Substitutions in a minibinder against a DUF7768 domain-containing protein

The target was a DUF7768 domain-containing protein.

Target sequence: MSRMKKLIYTAMSKKNFFQKWRIVKFVLENGQVPLNPFMLFDYFLVDSIDHDLVRNSNNAIIERCDELWTFGEIADGVKKEIEIAKKLNKPIKYFDISKLPEEIKEIQENKIIFEGD

Starting binder sequence: SEEDEEDLEELLEIAEHPDDPRAAAELLGMGRIIAAGAPIDPGSTYLEDILEESRPQLGPRAQRGIEVVLRMRRRLRRRQ

Co-folded model of the target and the binder:
């Protein structure tokens, strides 16, 4: 049985930059289409333009995505992305990646950990 | 520069015997682009922030690769 694939914004902290390929792989294996901002916008590009242009583009991408999935501890930038998804009534899922490379596991919102404290 | 070439050789050695093959390959790619003189917005610390924030998650060879890329980045900033 075929269902229309969903476009998933993969929200993640910069500290997980080197795990981005595993995160994207997970979304693909779950039958959905990932959009990862660290794969879409090359970091050399980000270094060469006003960072607000990149941030605004990421926000526009969230508006076009079907769902937002977070991976790992929630950084300040990801908090803002979650707020956008909530205002737009987009489904949100939270994933724990602390056991990479072995697994990525969905957790409930009350189990999320924020960076810092 | 000769310093950039030495640093690229170090990144290549790390990629030949990596503790994280994809991280090592990506760090080598970063080094090649920096050595080519890719322009930097003087106020941007985006690449440095990525490398420093991700450092604790990586093994010792990848961490050494981060140190090399950061050294190359600092050298590029001085040339601009």
């Amino acid at each position: 049985m075929s269902r229309m694939k969903k476009l998933i914004y993969t929200a993640m902290s910069k500290k997980n930059f080197f795990q981005k390929w595993r995160i994207v792989k997970f979304v693909l294996e779950n039958g959905q289409v990932p959009l990862n901002p660290f794969m879409l916008f090359d970091y050399f590009l980000v270094d060469s333009i006003d960072h607000d242009l990149v941030r605004n583009s990421n926000n526009a991408i969230i508006e076009r995505c079907d769902e937002l999935w977070t991976f790992g501890e929630i950084a300040d930038g990801v908090k803002k992305e979650i707020e956008i998804a909530k205002k737009l009534n987009k489904p949100i899922k939270y994933f724990d990646i602390s056991k990479l490379p072995e697994e990525i596991k969905e957790i409930q919102e009350n189990k999320i950990i924020f960076e810092g404290d | 520069s000769e310093e950039d070439e030495e640093d690229l050789e170090e990144l290549l050695e790390i990629a030949e015997h990596p503790d994280d093959p994809r991280a090592a390959a990506e760090l080598l790619g970063m080094g090649r682009i920096i050595a080519a003189g890719a322009p930097i917005d003087p106020g941007s610390t985006y690449l440095e922030d990525i490398l420093e924030e991700s450092r604790p998650q990586l093994g010792p060879r990848a961490q050494r690769g981060i140190e090399v890329v950061l050294r190359m980045r600092r050298r590029l900033r001085r040339r601009q």

All structures and effects described here were predicted computationally, and none was measured.

The first mutant combined Q57L in binder helix 3 with R73K in helix 4. Q57 had hydrogen-bonded to target N16, and R73 had formed a salt bridge with target D47. With both included, the binder was predicted to outbind the starting design, and it became the parent sequence. L57 lay against target K15, while K73 kept the salt bridge. Leucine may suit the hydrocarbon stem of that lysine, but neither substitution was tested alone.

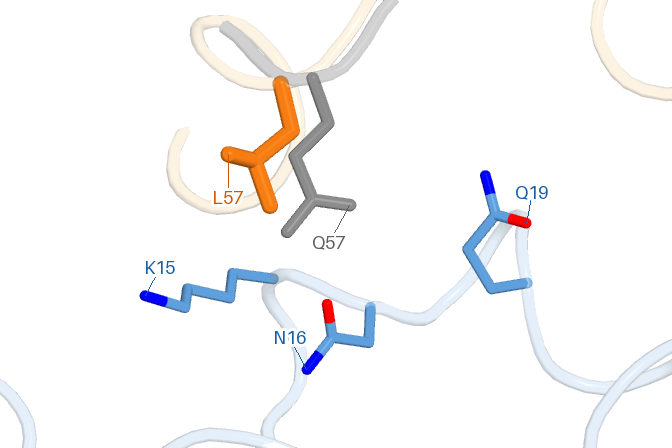
Q57L near target K15, N16 and Q19, with the old side chain gray, the new one orange and target residues blue. The close-ups each come from a single predicted structure, whose polar contacts are dashed; the text counts only contacts that most of the models share.

R22Q replaced a helix 2 arginine that rested on target W21. Once it was made, the modelled interaction was about as strong as before, and the parent sequence was retained. Glutamine also rested on W21, suggesting that this contact did not need a positive charge.

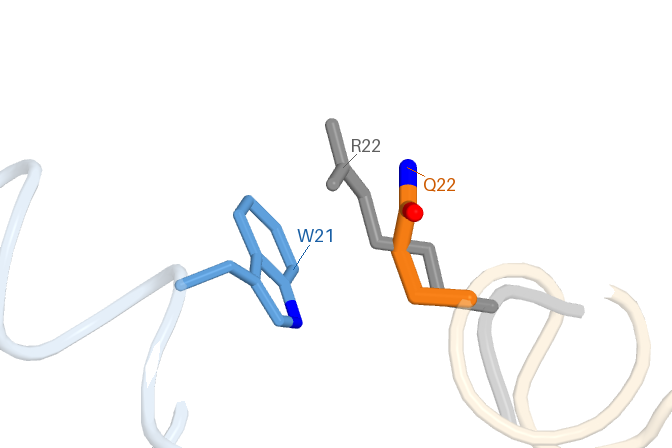
R22Q beside target W21.

E53P altered a helix 3 glutamate that touched target K14 and K15 and lay near the like-charged target E115. With proline, predicted binding weakened, and the substitution was dropped. P53 touched only K15. Losing the K14 contact probably contributed, as may proline's tendency to distort helices.

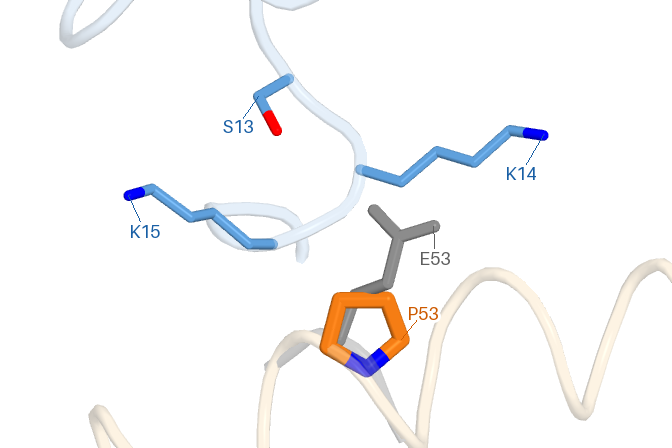
E53P near target S13, K14 and K15.

Y46R, I50R and L51F were combined in helix 3. Y46 had contacted target F38, Y43, V46, D47 and H51; I50, target K14, F17 and F38; and L51, target F18. Introducing them greatly decreased predicted affinity. R46 hydrogen-bonded to D47 and H51 but lost F38, Y43 and V46, whereas R50 kept its partners and F51 added F17. Placing charges on this largely nonpolar surface was a likely cause, although the effects were not separated.

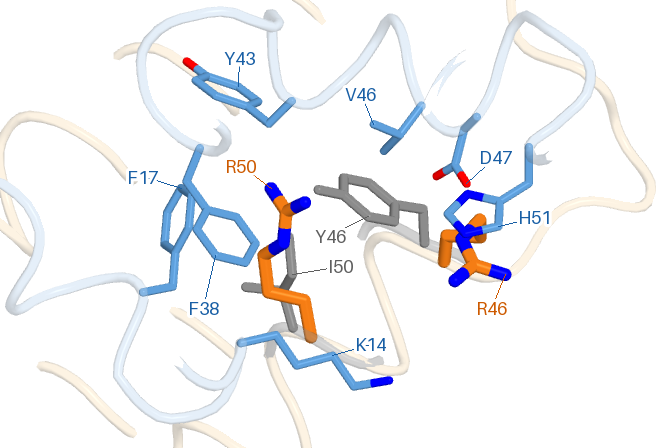
Y46R and I50R among target K14, F17, F38, Y43, V46, D47 and H51.

D41R changed a binder loop residue that touched target S48 and shared a backbone hydrogen bond with target D47. In this binder, it boosted predicted binding and entered the parent sequence. R41 kept both contacts and extended to target I49 and D50. The longer reach and the removal of a negative charge near the target's aspartates plausibly helped, though no salt bridge was seen.

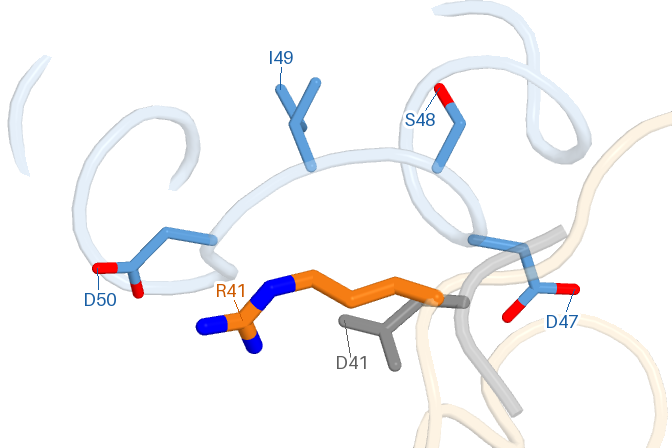
D41R alongside target D47, S48, I49 and D50.

The next mutant carried A15V, R22Q and K73Y. A15, in binder helix 1, had no stable target contact, R22 touched target W21, and K73 paired with target D47. The mutant came out ahead in the predictions and became the parent sequence. V15 still made no stable contact and Q22 stayed on W21, while Y73 both hydrogen-bonded to D47 and lay against it. Since R22Q alone had been neutral, tyrosine was a plausible source of the gain, but an indirect effect of V15 remained possible.

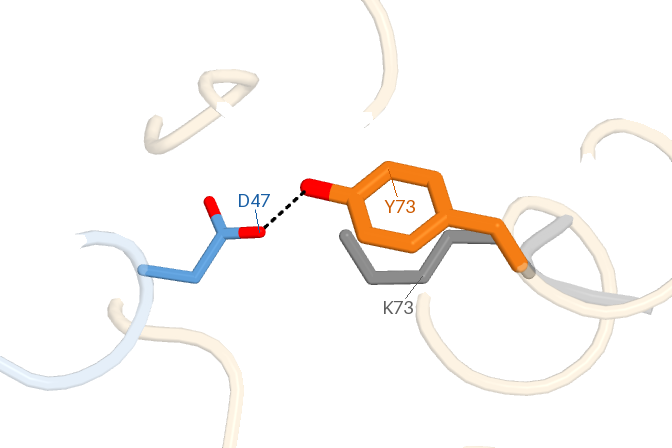
K73Y beside target D47.

G31A, I33A and A35R were made in helix 2, where only I33 of the three had a steady partner, target F44. With these included, the binder was expected to track the parent sequence closely, and they were not kept. A33 still touched F44, as did binder A38, while A31 and R35 formed no lasting contacts. A large side chain at 33 appeared dispensable in this combination.

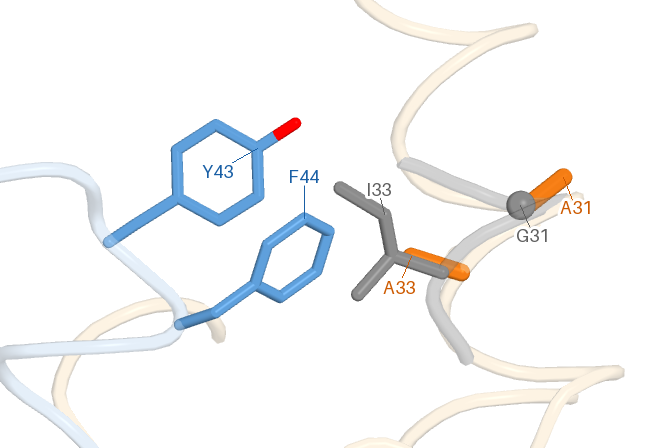
I33A and G31A near target Y43 and F44.

M30R replaced a helix 2 methionine nestled among target F17, F18 and Y43. Once it was made, the modelled interaction was severely undermined. R30 gained a salt bridge to target D42, a hydrogen bond to Y43 and contact with target F44, but left both F17 and F18. The polar bonds apparently could not replace methionine's fit within the aromatic cluster.

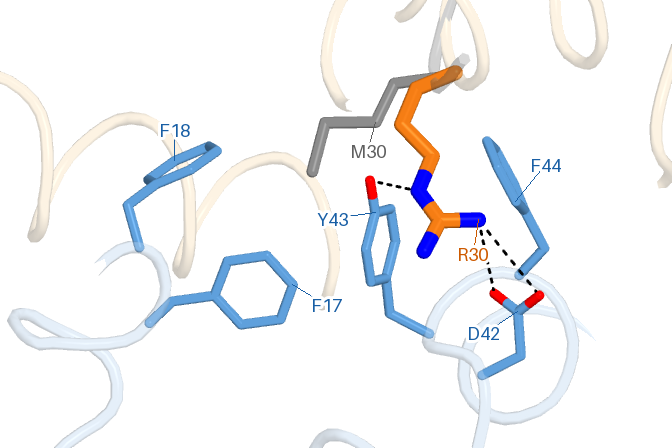
M30R among target F17, F18, D42, Y43 and F44.

E26F, G29F and M30L were also in helix 2. E26 had touched target F17 and F18 and formed a salt bridge with target K20, G29 had grazed target Y43, and M30 had contacted all three rings. With these substitutions, predicted binding weakened sharply. Each new side chain touched Y43, but F26 lacked the salt bridge and L30 lost F17 and F18. Added hydrophobic bulk seemed a poor exchange for those contacts.

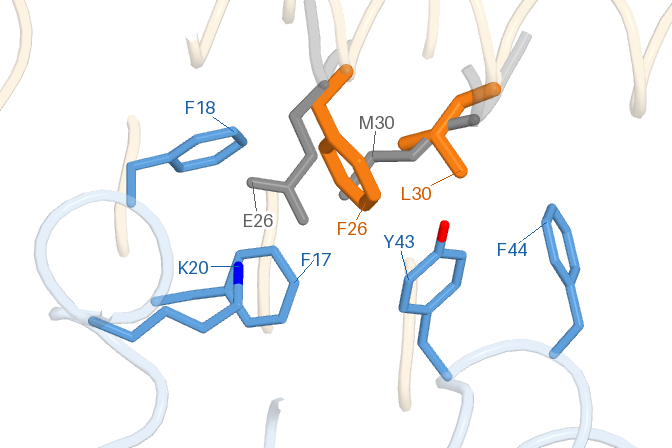
E26F and M30L near target F17, F18, K20, Y43 and F44.

E26M and M30F altered the same glutamate, paired with target K20, and the same methionine in the target's aromatic cluster. Introducing them decreased predicted affinity. F30 retained target F17, F18 and Y43, whereas M26 touched only F18. The loss of K20 and F17 at position 26 offered one explanation, though the rigid ring at 30 may also have fitted less well.

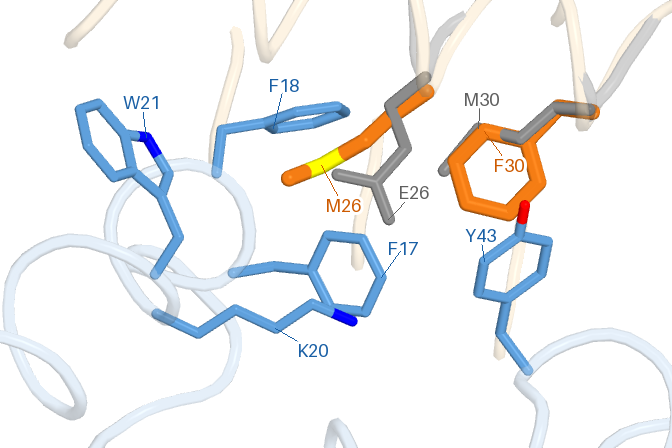
M30F and E26M near target F17, F18, K20, W21 and Y43.

M30F was then paired with A38L. M30 had contacted target F17, F18 and Y43, while A38, in a binder loop, only brushed target F44. The pair reduced predicted binding. Both new side chains lay against F44, and F30 lost Y43. This again hinted that flexible methionine fitted better, although M30F was never isolated.

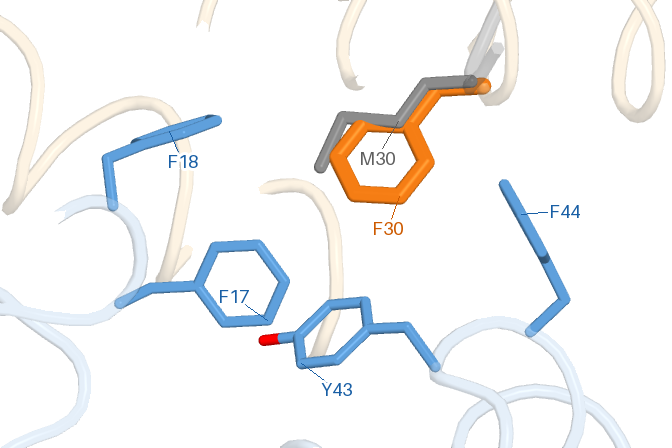
M30F among target F17, F18, Y43 and F44.

S54Y and Y73H replaced a helix 3 serine against target K15 and F18 and the helix 4 tyrosine bonded to target D47. This mutant came out far behind the parent sequence in the predictions. It could not be placed reliably on the target, so its contacts offered no explanation. Crowding by tyrosine at 54 was only a possibility.

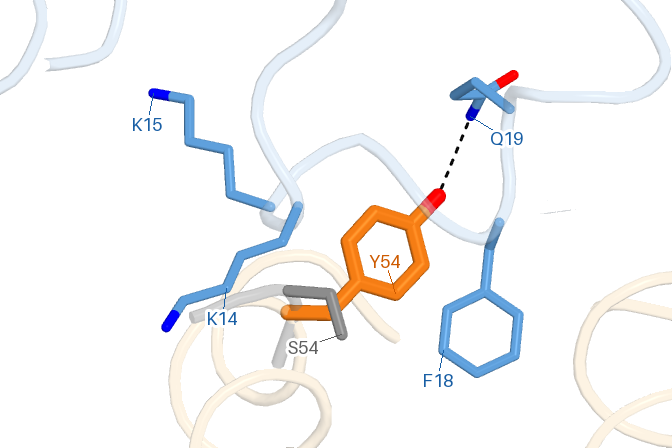
S54Y near target K14, K15, F18 and Q19.

S54D changed only that serine, next to target K15 and F18. With it included, the binder was expected to underperform the parent sequence by a wide margin. D54 kept those neighbors, added target F17 and hydrogen-bonded to the backbone of F17 and F18. Burying a carboxylate beside aromatic rings probably cost more than the bonds returned.

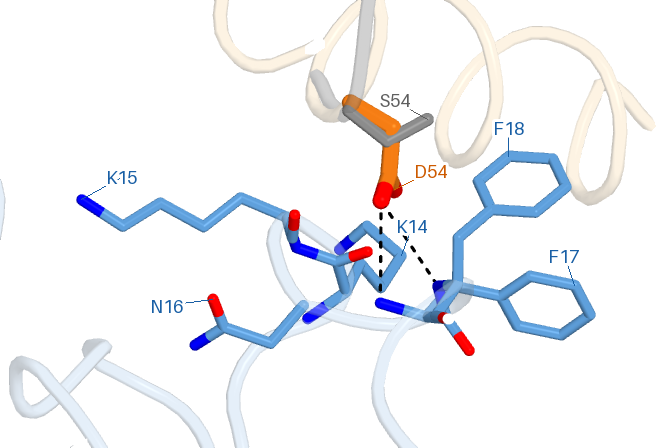
S54D near target K14, K15, N16, F17 and F18.

I50Q replaced the helix 3 isoleucine lying against target K14 and F17. Once it was made, the modelled interaction was weakened. Q50 kept the same partners, although binder D49 lost target K14 and binder S54 lost target K15. Together with the earlier mutant containing I50R, this suggested a preference for a nonpolar side chain.

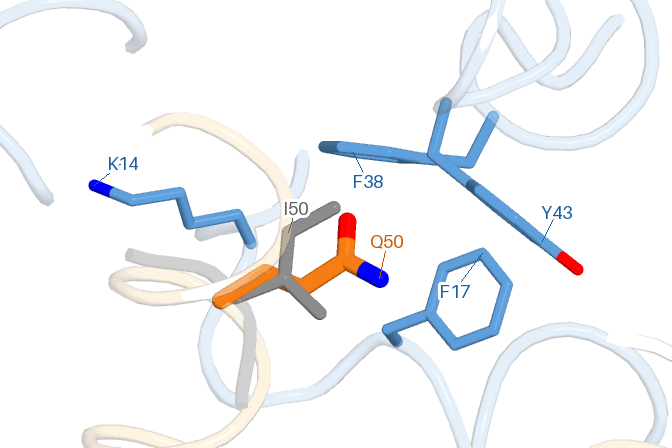
I50Q among target K14, F17, F38 and Y43.

G31A and I33A were combined with S54A. G31 had no steady partner, I33 touched target F44, and S54 touched target K15 and F18. With all three, predicted binding held steady, and the parent sequence was retained. The alanines reproduced the old contacts. Position 54 thus seemed to need a small, uncharged residue more than a hydroxyl group.

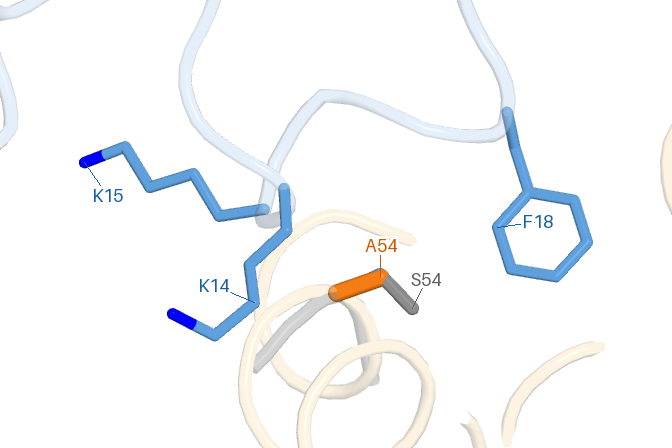
S54A near target K14, K15 and F18.

Another mutant carried R41F, E53K and L58S. R41 had run along target D47, S48, I49 and D50, E53 had touched target K14 and K15, and L58, in a binder loop, had rested on target F18. Introducing them lowered predicted affinity. F41 preserved the arginine's contacts, but K53 lost K14 and S58 left the interface. Repulsion between lysines and reduced coverage of F18 could each have contributed.

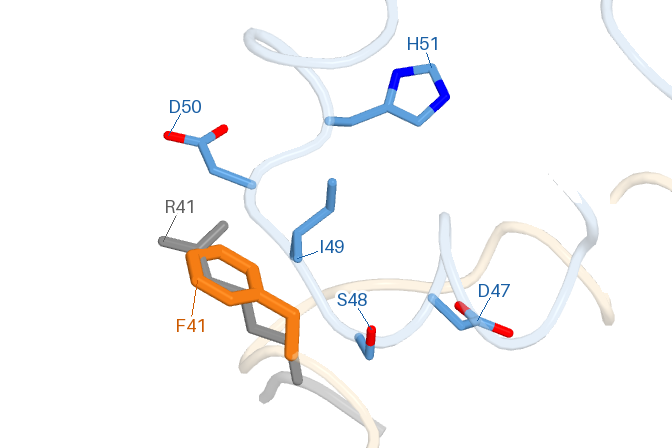
R41F alongside target D47, S48, I49, D50 and H51.

E26R and L57I altered the glutamate paired with target K20 and the leucine on target K15. Together they greatly reduced predicted binding. R26 still touched target F17 and F18 but brought a positive charge close to K20, and I57 only skimmed target K15 and N16. Charge reversal was a likely factor, as every mutant lacking E26 fared worse, though each carried other substitutions.

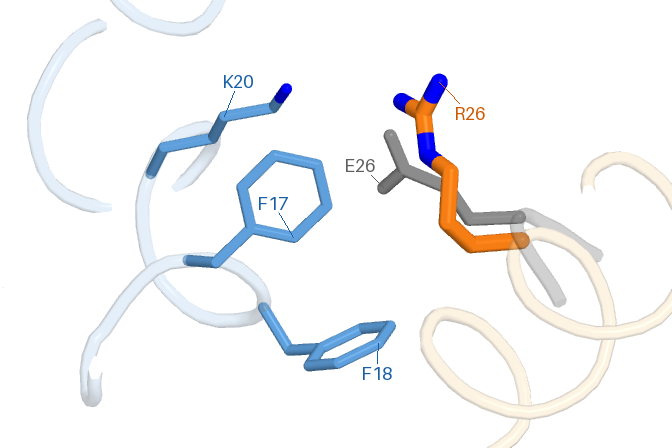
E26R near target F17, F18 and K20.

I33M, S44R and E53Q were made together. I33 had touched target F44, the binder's loop residue S44 had hydrogen-bonded to target D47 and H51, and E53 had touched target K14 and K15. The mutant came out behind the parent sequence in the predictions. M33 stayed on F44, but R44 made no stable contact and Q53 lost K14, as proline and lysine had. Either loss could have explained the decline.

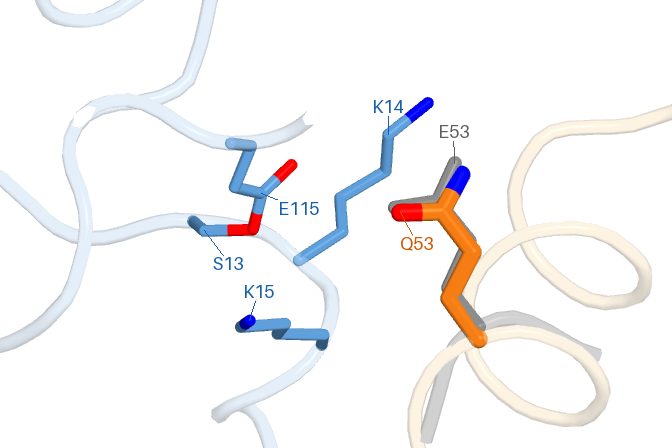
E53Q near target S13, K14, K15 and E115.

The best design overall carried A15V, R22Q, D41R, Q57L and R73Y, the last reached by way of lysine. It was predicted to bind far better than the starting design, with a confidently modelled interface.

Final binder sequence: SEEDEEDLEELLEIVEHPDDPQAAAELLGMGRIIAAGAPIRPGSTYLEDILEESRPLLGPRAQRGIEVVLRMYRRLRRRQ

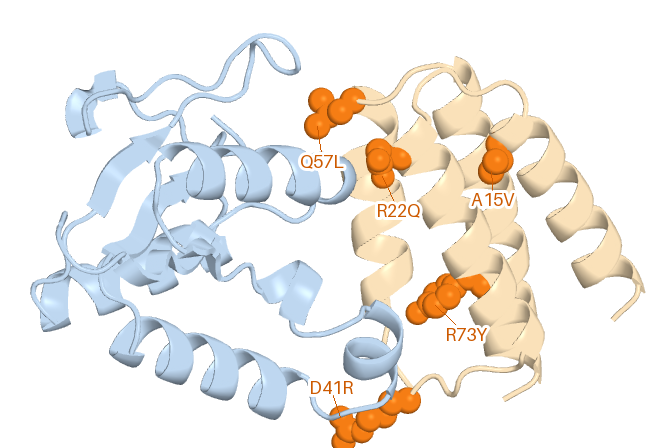
The final complex, with the target pale blue, the binder pale orange and side chains that differ from the start as orange spheres.

Overall, the predictions favored nonpolar coverage of the target's aromatic surface around F17, F18 and Y43, supplied by binder M30, Y46, I50, L51 and L58. Beside it, they favored glutamates at binder 26 and 53, facing target K20 and K14, a small neutral residue at 54, and leucine at 57. Around target D47 to H51, the preferred binder had arginine at 41 and hydrogen-bonding serine and tyrosine at 44 and 73. Binder positions 22, 31, 33 and 35 appeared more tolerant. The clearest things to avoid, each tested alone, were arginine at 30, glutamine at 50, proline at 53 and aspartate at 54. Combined substitutions also argued against positive charges facing the target's lysines, and new polar bonds did not make up for disturbing the aromatic patch.